Client: What are we starting from, and how does it sit on the target?

Consultant: The target is a bacterial VRR-NUC domain-containing protein, and the binder is a 93-residue minibinder.

Target sequence: MNEHSFVKSVHRVLPSSVYRWKIHDTYTGGVPDALYCGPKGLLFVEYKWVTLPKRSTTLVKFGISKLQLEWLDRFEMYGQHVMVAIGHSLGVLILVKGQWHSSFSSAKVIELSVSRKEFIDGIVSHTQG

Starting binder sequence: SARRAELVGLFHLAVNLYSDVMDHAADNRAVRRQVGASIVALFRPFSPEERADVFAREARKSGDPEFERRAKELFPMLARYMARRDAGLPPDD

Predicted structure:
Amino acid sequence: MNEHSFVKSVHRVLPSSVYRWKIHDTYTGGVPDALYCGPKGLLFVEYKWVTLPKRSTTLVKFGISKLQLEWLDRFEMYGQHVMVAIGHSLGVLILVKGQWHSSFSSAKVIELSVSRKEFIDGIVSHTQG
Amino acid sequence: SARRAELVGLFHLAVNLYSDVMDHAADNRAVRRQVGASIVALFRPFSPEERADVFAREARKSGDPEFERRAKELFPMLARYMARRDAGLPPDD
């Protein structure tokens, strides 16, 4: 599985009542990949896919560029609900409230991750209520 | 400058995203309003003067009537900025 297939798998399962858009960024680079919208609000999501290191103490590289970090901060500062969804073979790590600046070991990523279903339910809860 | 380049890029992103939303959520007025307001809020760090010059130039330069129409929907003041610029008048304060 890769980032594109991870995003596809999420969008296939989301209820039709949740509007979803892939953001096409031709000028700046680094803006979040997706926007979700429902009656209760909007949610911007940056998707990443990682292969977890075998060693539990190794820090995981998420591949979030400097430009992406700047946009995540900017979106959050302006009152938008924004997150990073780190998909991996054992689940999804959800980063919010500046956590995209933190470092996480392989063990910590596993410990803090939720299931893909729980992540999808979070999108629904945020946008539908 | 880096700040102006950021604003140019953000403007194009905003109009394109707004256009996609309008095309795919045409039957949901609440969603369209909510997305529009959220997109406009991204420009809060940029002064009205900064916005006026960049928006007018970039909307004209696109050469795409649909892009320009969507930009004017998203930013109601844009039509006024473009008209004043075409007439050789200074931007509003």

All structures and binding effects here are computed, not measured. The binder uses mainly its first two helices. On helix 1, E6 forms a salt bridge with target R74, L10 meets target W71, and L13 and L17 rest on the target's I23, V31 and L35. The loop that follows covers target Y19. On helix 2, S38 hydrogen-bonds to target Q80, and the binder's L42 lies against target F75.

Client: What does L17→I do in the binder?

Consultant: Predicted binding is about the same. Leucine rests on target L35, while isoleucine only grazes L35 and F44. Other contacts come and go with no net benefit, so we keep the starting design.

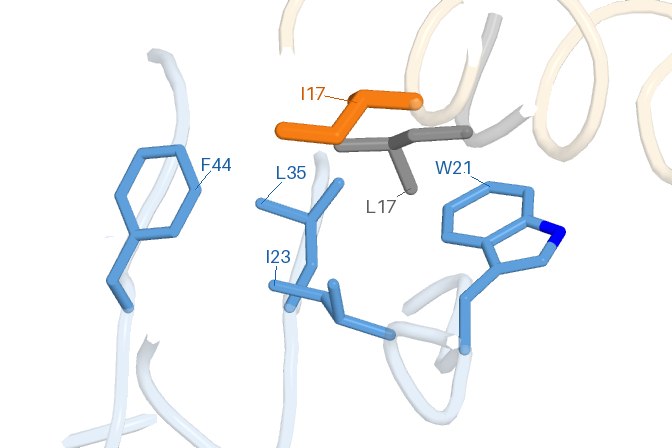
L17→I near target W21, I23, L35 and F44, with the old side chain gray, the new one orange and target residues blue. Only one of the repeated predictions is pictured each time, with dashes for its possible hydrogen bonds; the discussion ignores those that don't recur across predictions.

Client: And D20→H + A41→K + L42→F?

Consultant: That is a large predicted gain, and it becomes the working design. D20 hardly reaches target W21, whereas H20 lies against target Y19 and W21 and hydrogen-bonds to both. F42 keeps leucine's contact with target F75 and adds Y78 and Q80. K41, like alanine, only brushes the target. Rings meeting aromatic patches plausibly help, but the pose also shifts, and this candidate cannot divide the credit.

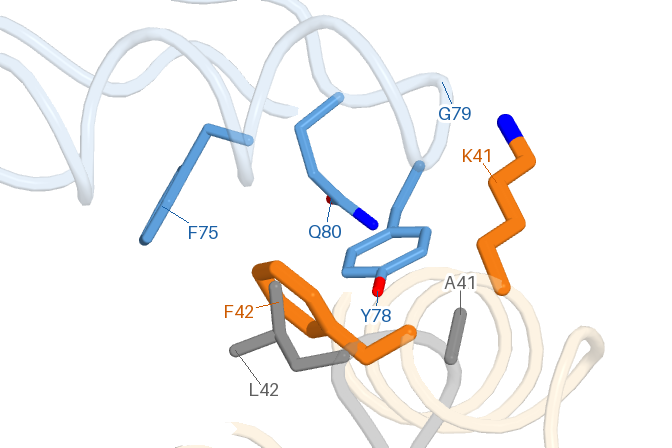
L42→F and A41→K beside target F75, Y78, G79 and Q80.

Client: What about E6→R + L10→A + N28→S?

Consultant: This candidate is predicted to bind much more weakly. R6 loses glutamate's salt bridge to target R74 and hydrogen bond to Y78, and puts like charges together. A10 scarcely reaches target W71, where leucine touches both W71 and Y78. S28 gives up a faint contact with target Y19. The first two look costlier, though none is isolated.

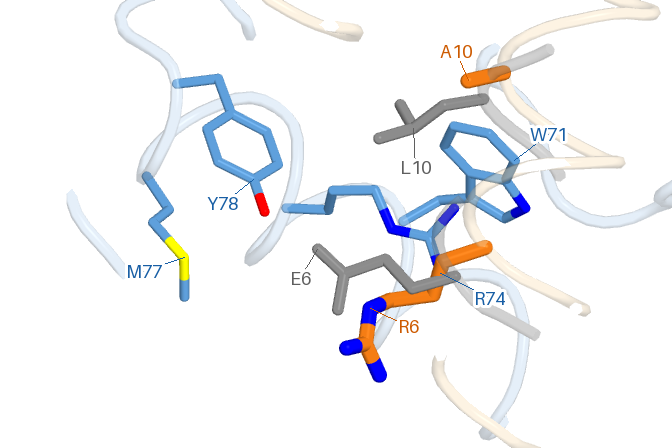
E6→R and L10→A with target W71, R74, M77 and Y78.

Client: How does L13→F + S38→A + K72→R fare?

Consultant: The predicted effect is neutral, so the working design stays. F13 keeps target V31 and F75, trading W71 for I23 and F44. A38 loses serine's side-chain hydrogen bond to target Q80 but retains the backbone one. Binder position 72 has no lasting target contact either way.

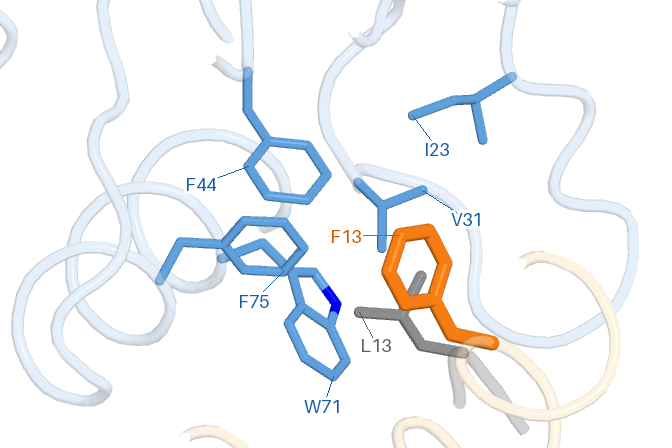
L13→F among target I23, V31, F44, W71 and F75.

Client: And L13→F alone?

Consultant: Predicted binding again hardly moves, and L13 stays. The ring makes the same trade, so this hydrophobic patch seems to accept either side chain. The comparison also suggests that the S38 hydroxyl is dispensable, at least alongside those edits.

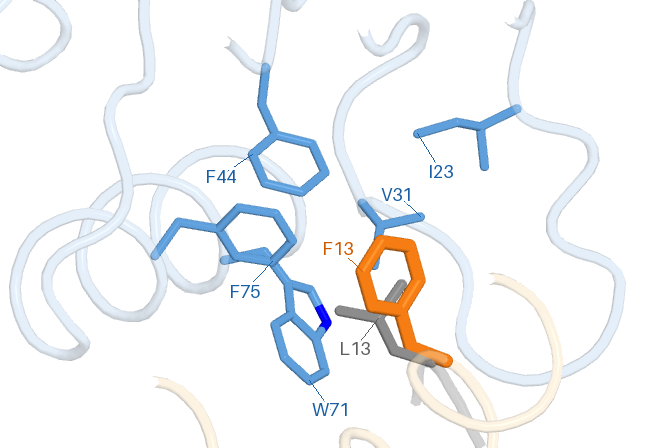
L13→F as a single edit, with target I23, V31, F44, W71 and F75.

Client: What happens with L10→V + V31→T + F42→L?

Consultant: They bring a predicted loss. The shorter V10 keeps target Y78 but loses W71, and binder L42 keeps Y78 but loses F75 and Q80. T31 touches target Y19 and C37 as valine does, though it is more polar. Thinner coverage of the target's aromatic helix may be responsible, but the edits come together.

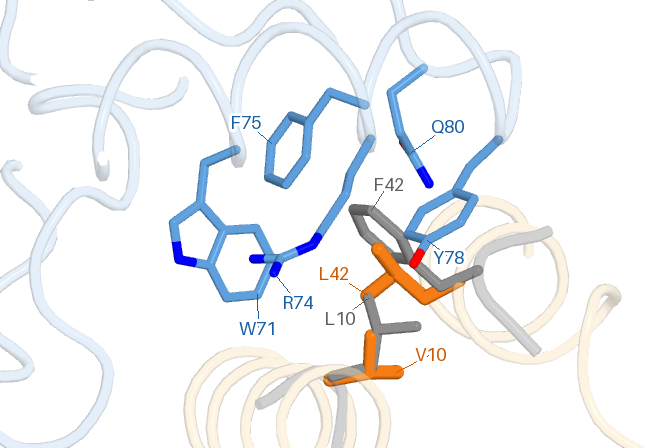
F42→L and L10→V against target W71, R74, F75, Y78 and Q80.

Client: What does S19→T change?

Consultant: Predicted binding is essentially unchanged. Neither side chain makes steady contact with the target, so the extra methyl has little to offer, and serine stays.

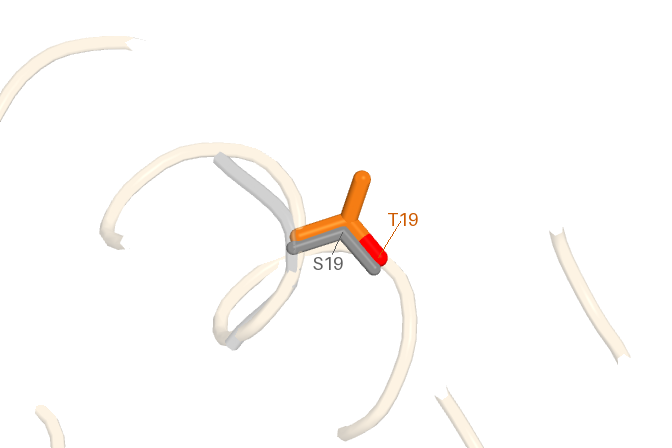
S19→T, with no target residue close enough to be drawn.

Client: How about Q34→K?

Consultant: The predicted effect is negative. Glutamine lies along target C37 and G41 and hydrogen-bonds to the backbone of P39. Lysine preserves all that and adds target L42, so the contacts don't explain the loss. A positive charge may be unwelcome beside target K40, but that is conjecture.

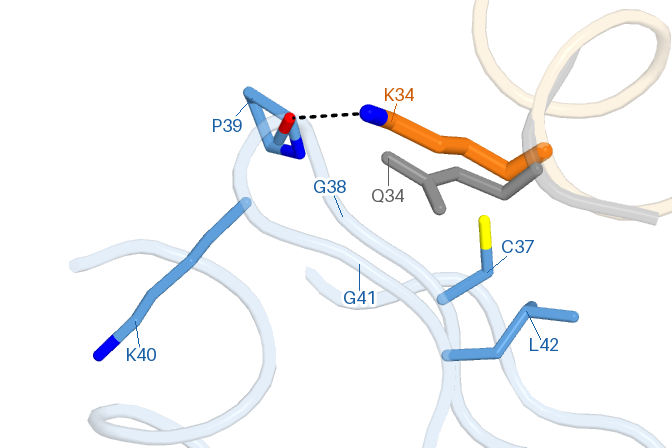
Q34→K beside the target segment from C37 to L42.

Client: And R33→K + Q34→K + F42→Y?

Consultant: Here the predicted loss is large. Position 33 stays off the target, while K34 now lacks the hydrogen bond to target P39. Y42 keeps phenylalanine's contacts and adds a hydrogen bond to target Q80. Elsewhere, binder H20 loses its packing against target Y19. The loss exceeds that of Q34→K alone, but it cannot be pinned on tyrosine.

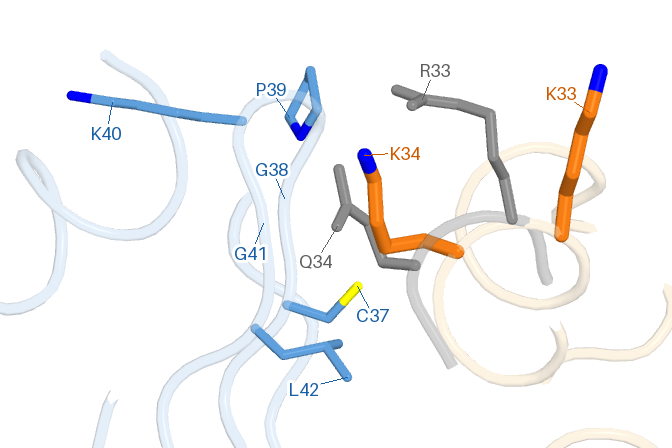
Q34→K and R33→K near the target segment from C37 to L42.

Client: What does A25→F do in the loop?

Consultant: It is predicted to bind far more weakly. Both side chains touch target Y19, but with phenylalanine, binder V31 loses Y19 and binder N16 loses a hydrogen bond to the backbone of target H24. The ring seems to disturb the surrounding fit without finding a new partner.

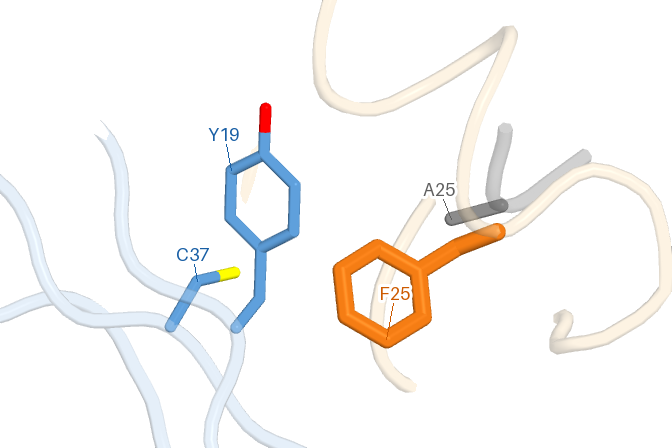
A25→F near target Y19 and C37, with the old binder laid onto the new pose.

Client: What about Q34→I?

Consultant: A large predicted loss follows. Isoleucine keeps target C37 and G41 and also lies against the target's P39 and L42, but it cannot donate glutamine's hydrogen bond. That probably contributes, although lysine shows that retaining the bond is not enough.

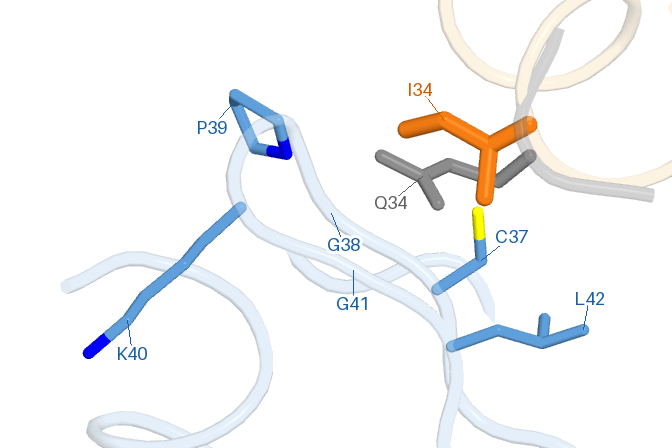
Q34→I next to the target segment from C37 to L42.

Client: And L10→I?

Consultant: This candidate is predicted to bind more tightly and becomes the working design. Isoleucine meets target W71 and Y78 just as leucine does, and some contacts elsewhere disappear, including binder H20's hydrogen bond to target W21. Its shape may fit those rings better, but the contacts don't account for the gain.

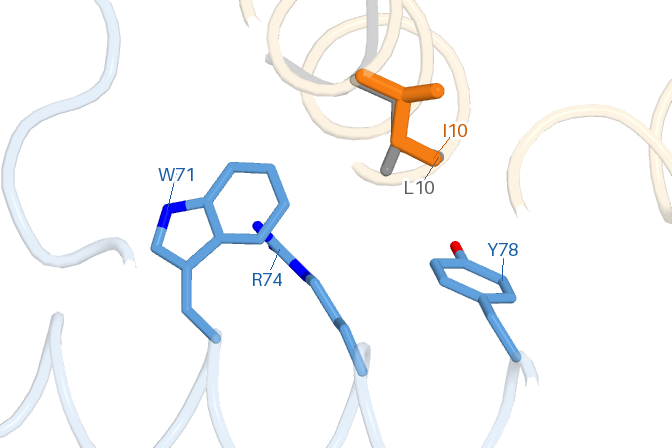
L10→I with target W71, R74 and Y78.

Client: How does F42→M compare?

Consultant: It gives a predicted loss. Methionine holds target Y78 but lets go of F75 and Q80, as leucine does in the earlier combination. Since this edit stands alone, it suggests that a broad, rigid ring spans the patch better than a flexible chain.

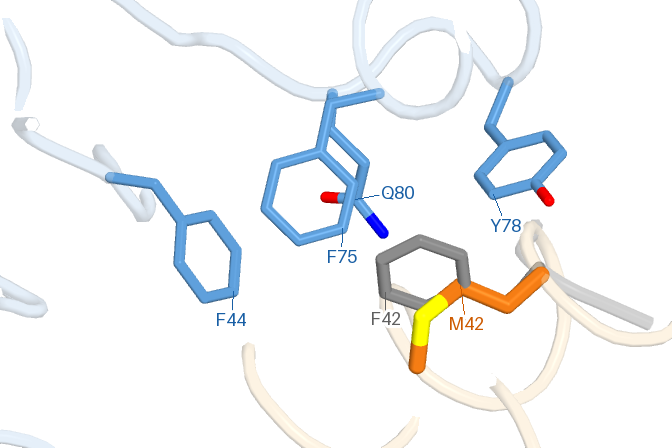
F42→M near target F44, F75, Y78 and Q80.

Client: What about A25→W?

Consultant: Its predicted effect is negative. Tryptophan, like alanine, touches target Y19 and finds no further partner. Both aromatics do worse here, suggesting a preference for a small residue, yet the larger one costs less, so bulk alone is not the explanation.

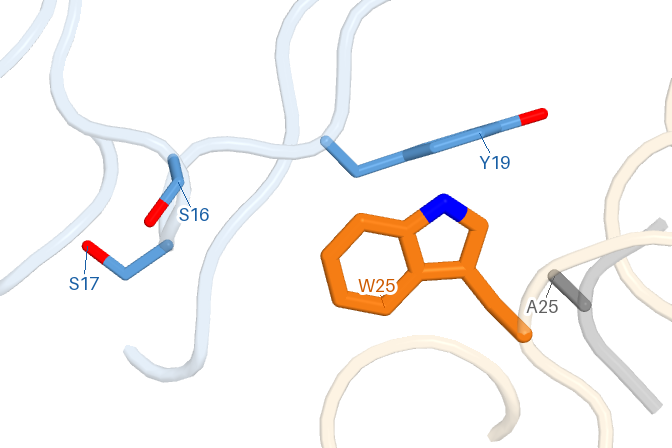
A25→W beside target S16, S17 and Y19.

Client: And V35→I?

Consultant: There is no appreciable predicted change. Valine only skims target W21 and L42, while isoleucine settles against that L42. The closer contact brings no evident benefit, so valine stays.

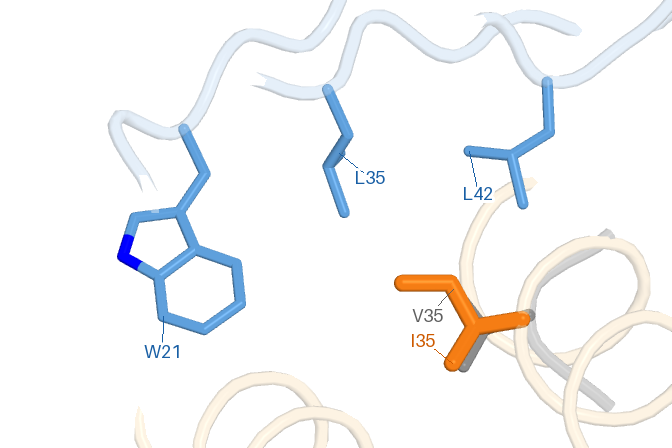
V35→I with target W21, L35 and L42.

Client: What happens with E6→M + G9→Y + Q34→F?

Consultant: The predicted loss is large, and the binder cannot be placed reliably, so the new contacts are unknown. The edits remove the side chains that hydrogen-bond to target Y78 and P39, and put a ring where glycine sits close to target T28 and W71. Any of these could contribute.

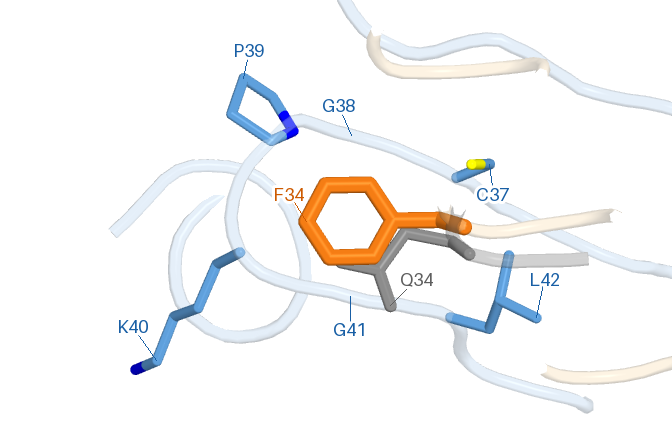
Q34→F near the target segment from C37 to L42.

Client: What does K41→V do?

Consultant: The design is predicted to bind more weakly. Lysine brushes target Y78, G79 and Q80, and valine only Y78 and Q80, while binder I10 loses target W71. Such light contacts at position 41 explain little, though valine's poorer fit to a helical backbone could matter.

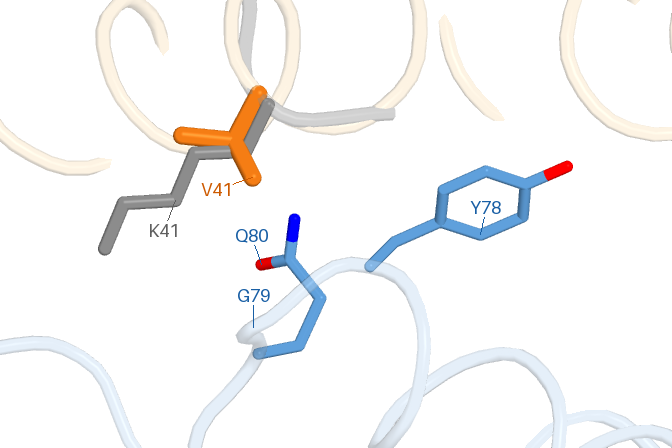
K41→V beside target Y78, G79 and Q80.

Client: And V8→R?

Consultant: That yields a predicted loss. Valine sits against target Y27, which arginine hardly reaches. A compact hydrophobic group appears to suit that ring better than a long, charged one.

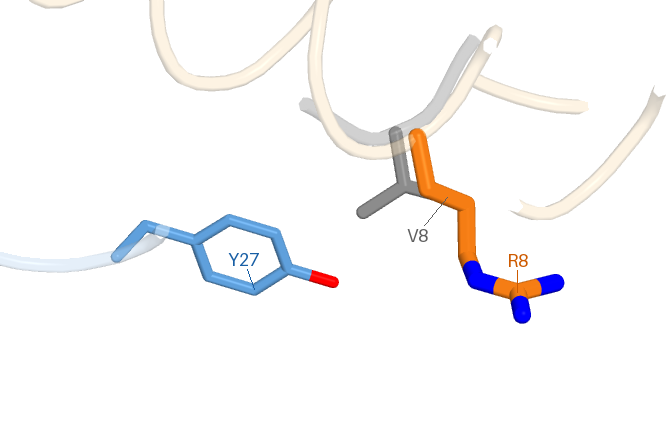
V8→R next to target Y27.

Client: Which design comes out best overall?

Consultant: It is the one carrying L10→I + D20→H + A41→K + L42→F, with a large predicted gain over the start and a confidently modelled interface.

Final binder sequence: SARRAELVGIFHLAVNLYSHVMDHAADNRAVRRQVGASIVKFFRPFSPEERADVFAREARKSGDPEFERRAKELFPMLARYMARRDAGLPPDD

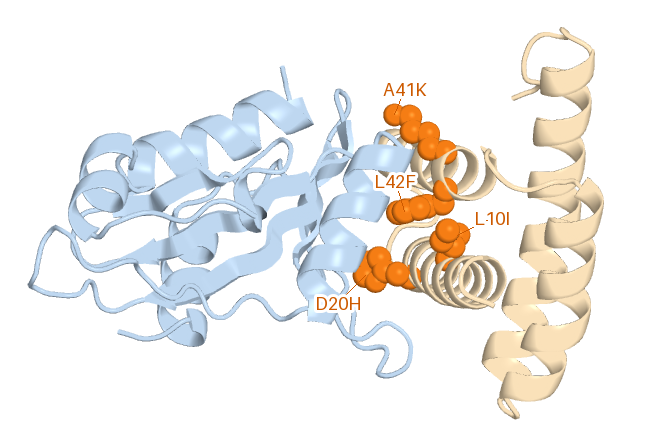
The final complex, with the target pale blue, the binder pale orange and side chains that differ from the start as orange spheres.

Client: So what does this target want from a binder?

Consultant: The predictions favor good coverage of its aromatic residues. Against the helix bearing target W71, F75 and Y78, they favor isoleucine at binder position 10 and phenylalanine at 42, with leucine or phenylalanine at 13. A compact valine at 8 suits target Y27. Histidine at 20 against target Y19 and W21, and glutamate at 6 by target R74 and Y78, also look suitable, though both are judged only in combinations.

They also favor glutamine at binder position 34, bonded to the target's P39 backbone, alanine at 25, and lysine over valine at 41. The conservative edits at 17, 19 and 35 make little predicted difference. What they disfavor is a large aromatic at 25, lysine or isoleucine at 34, arginine at 8, and giving up the ring at 42.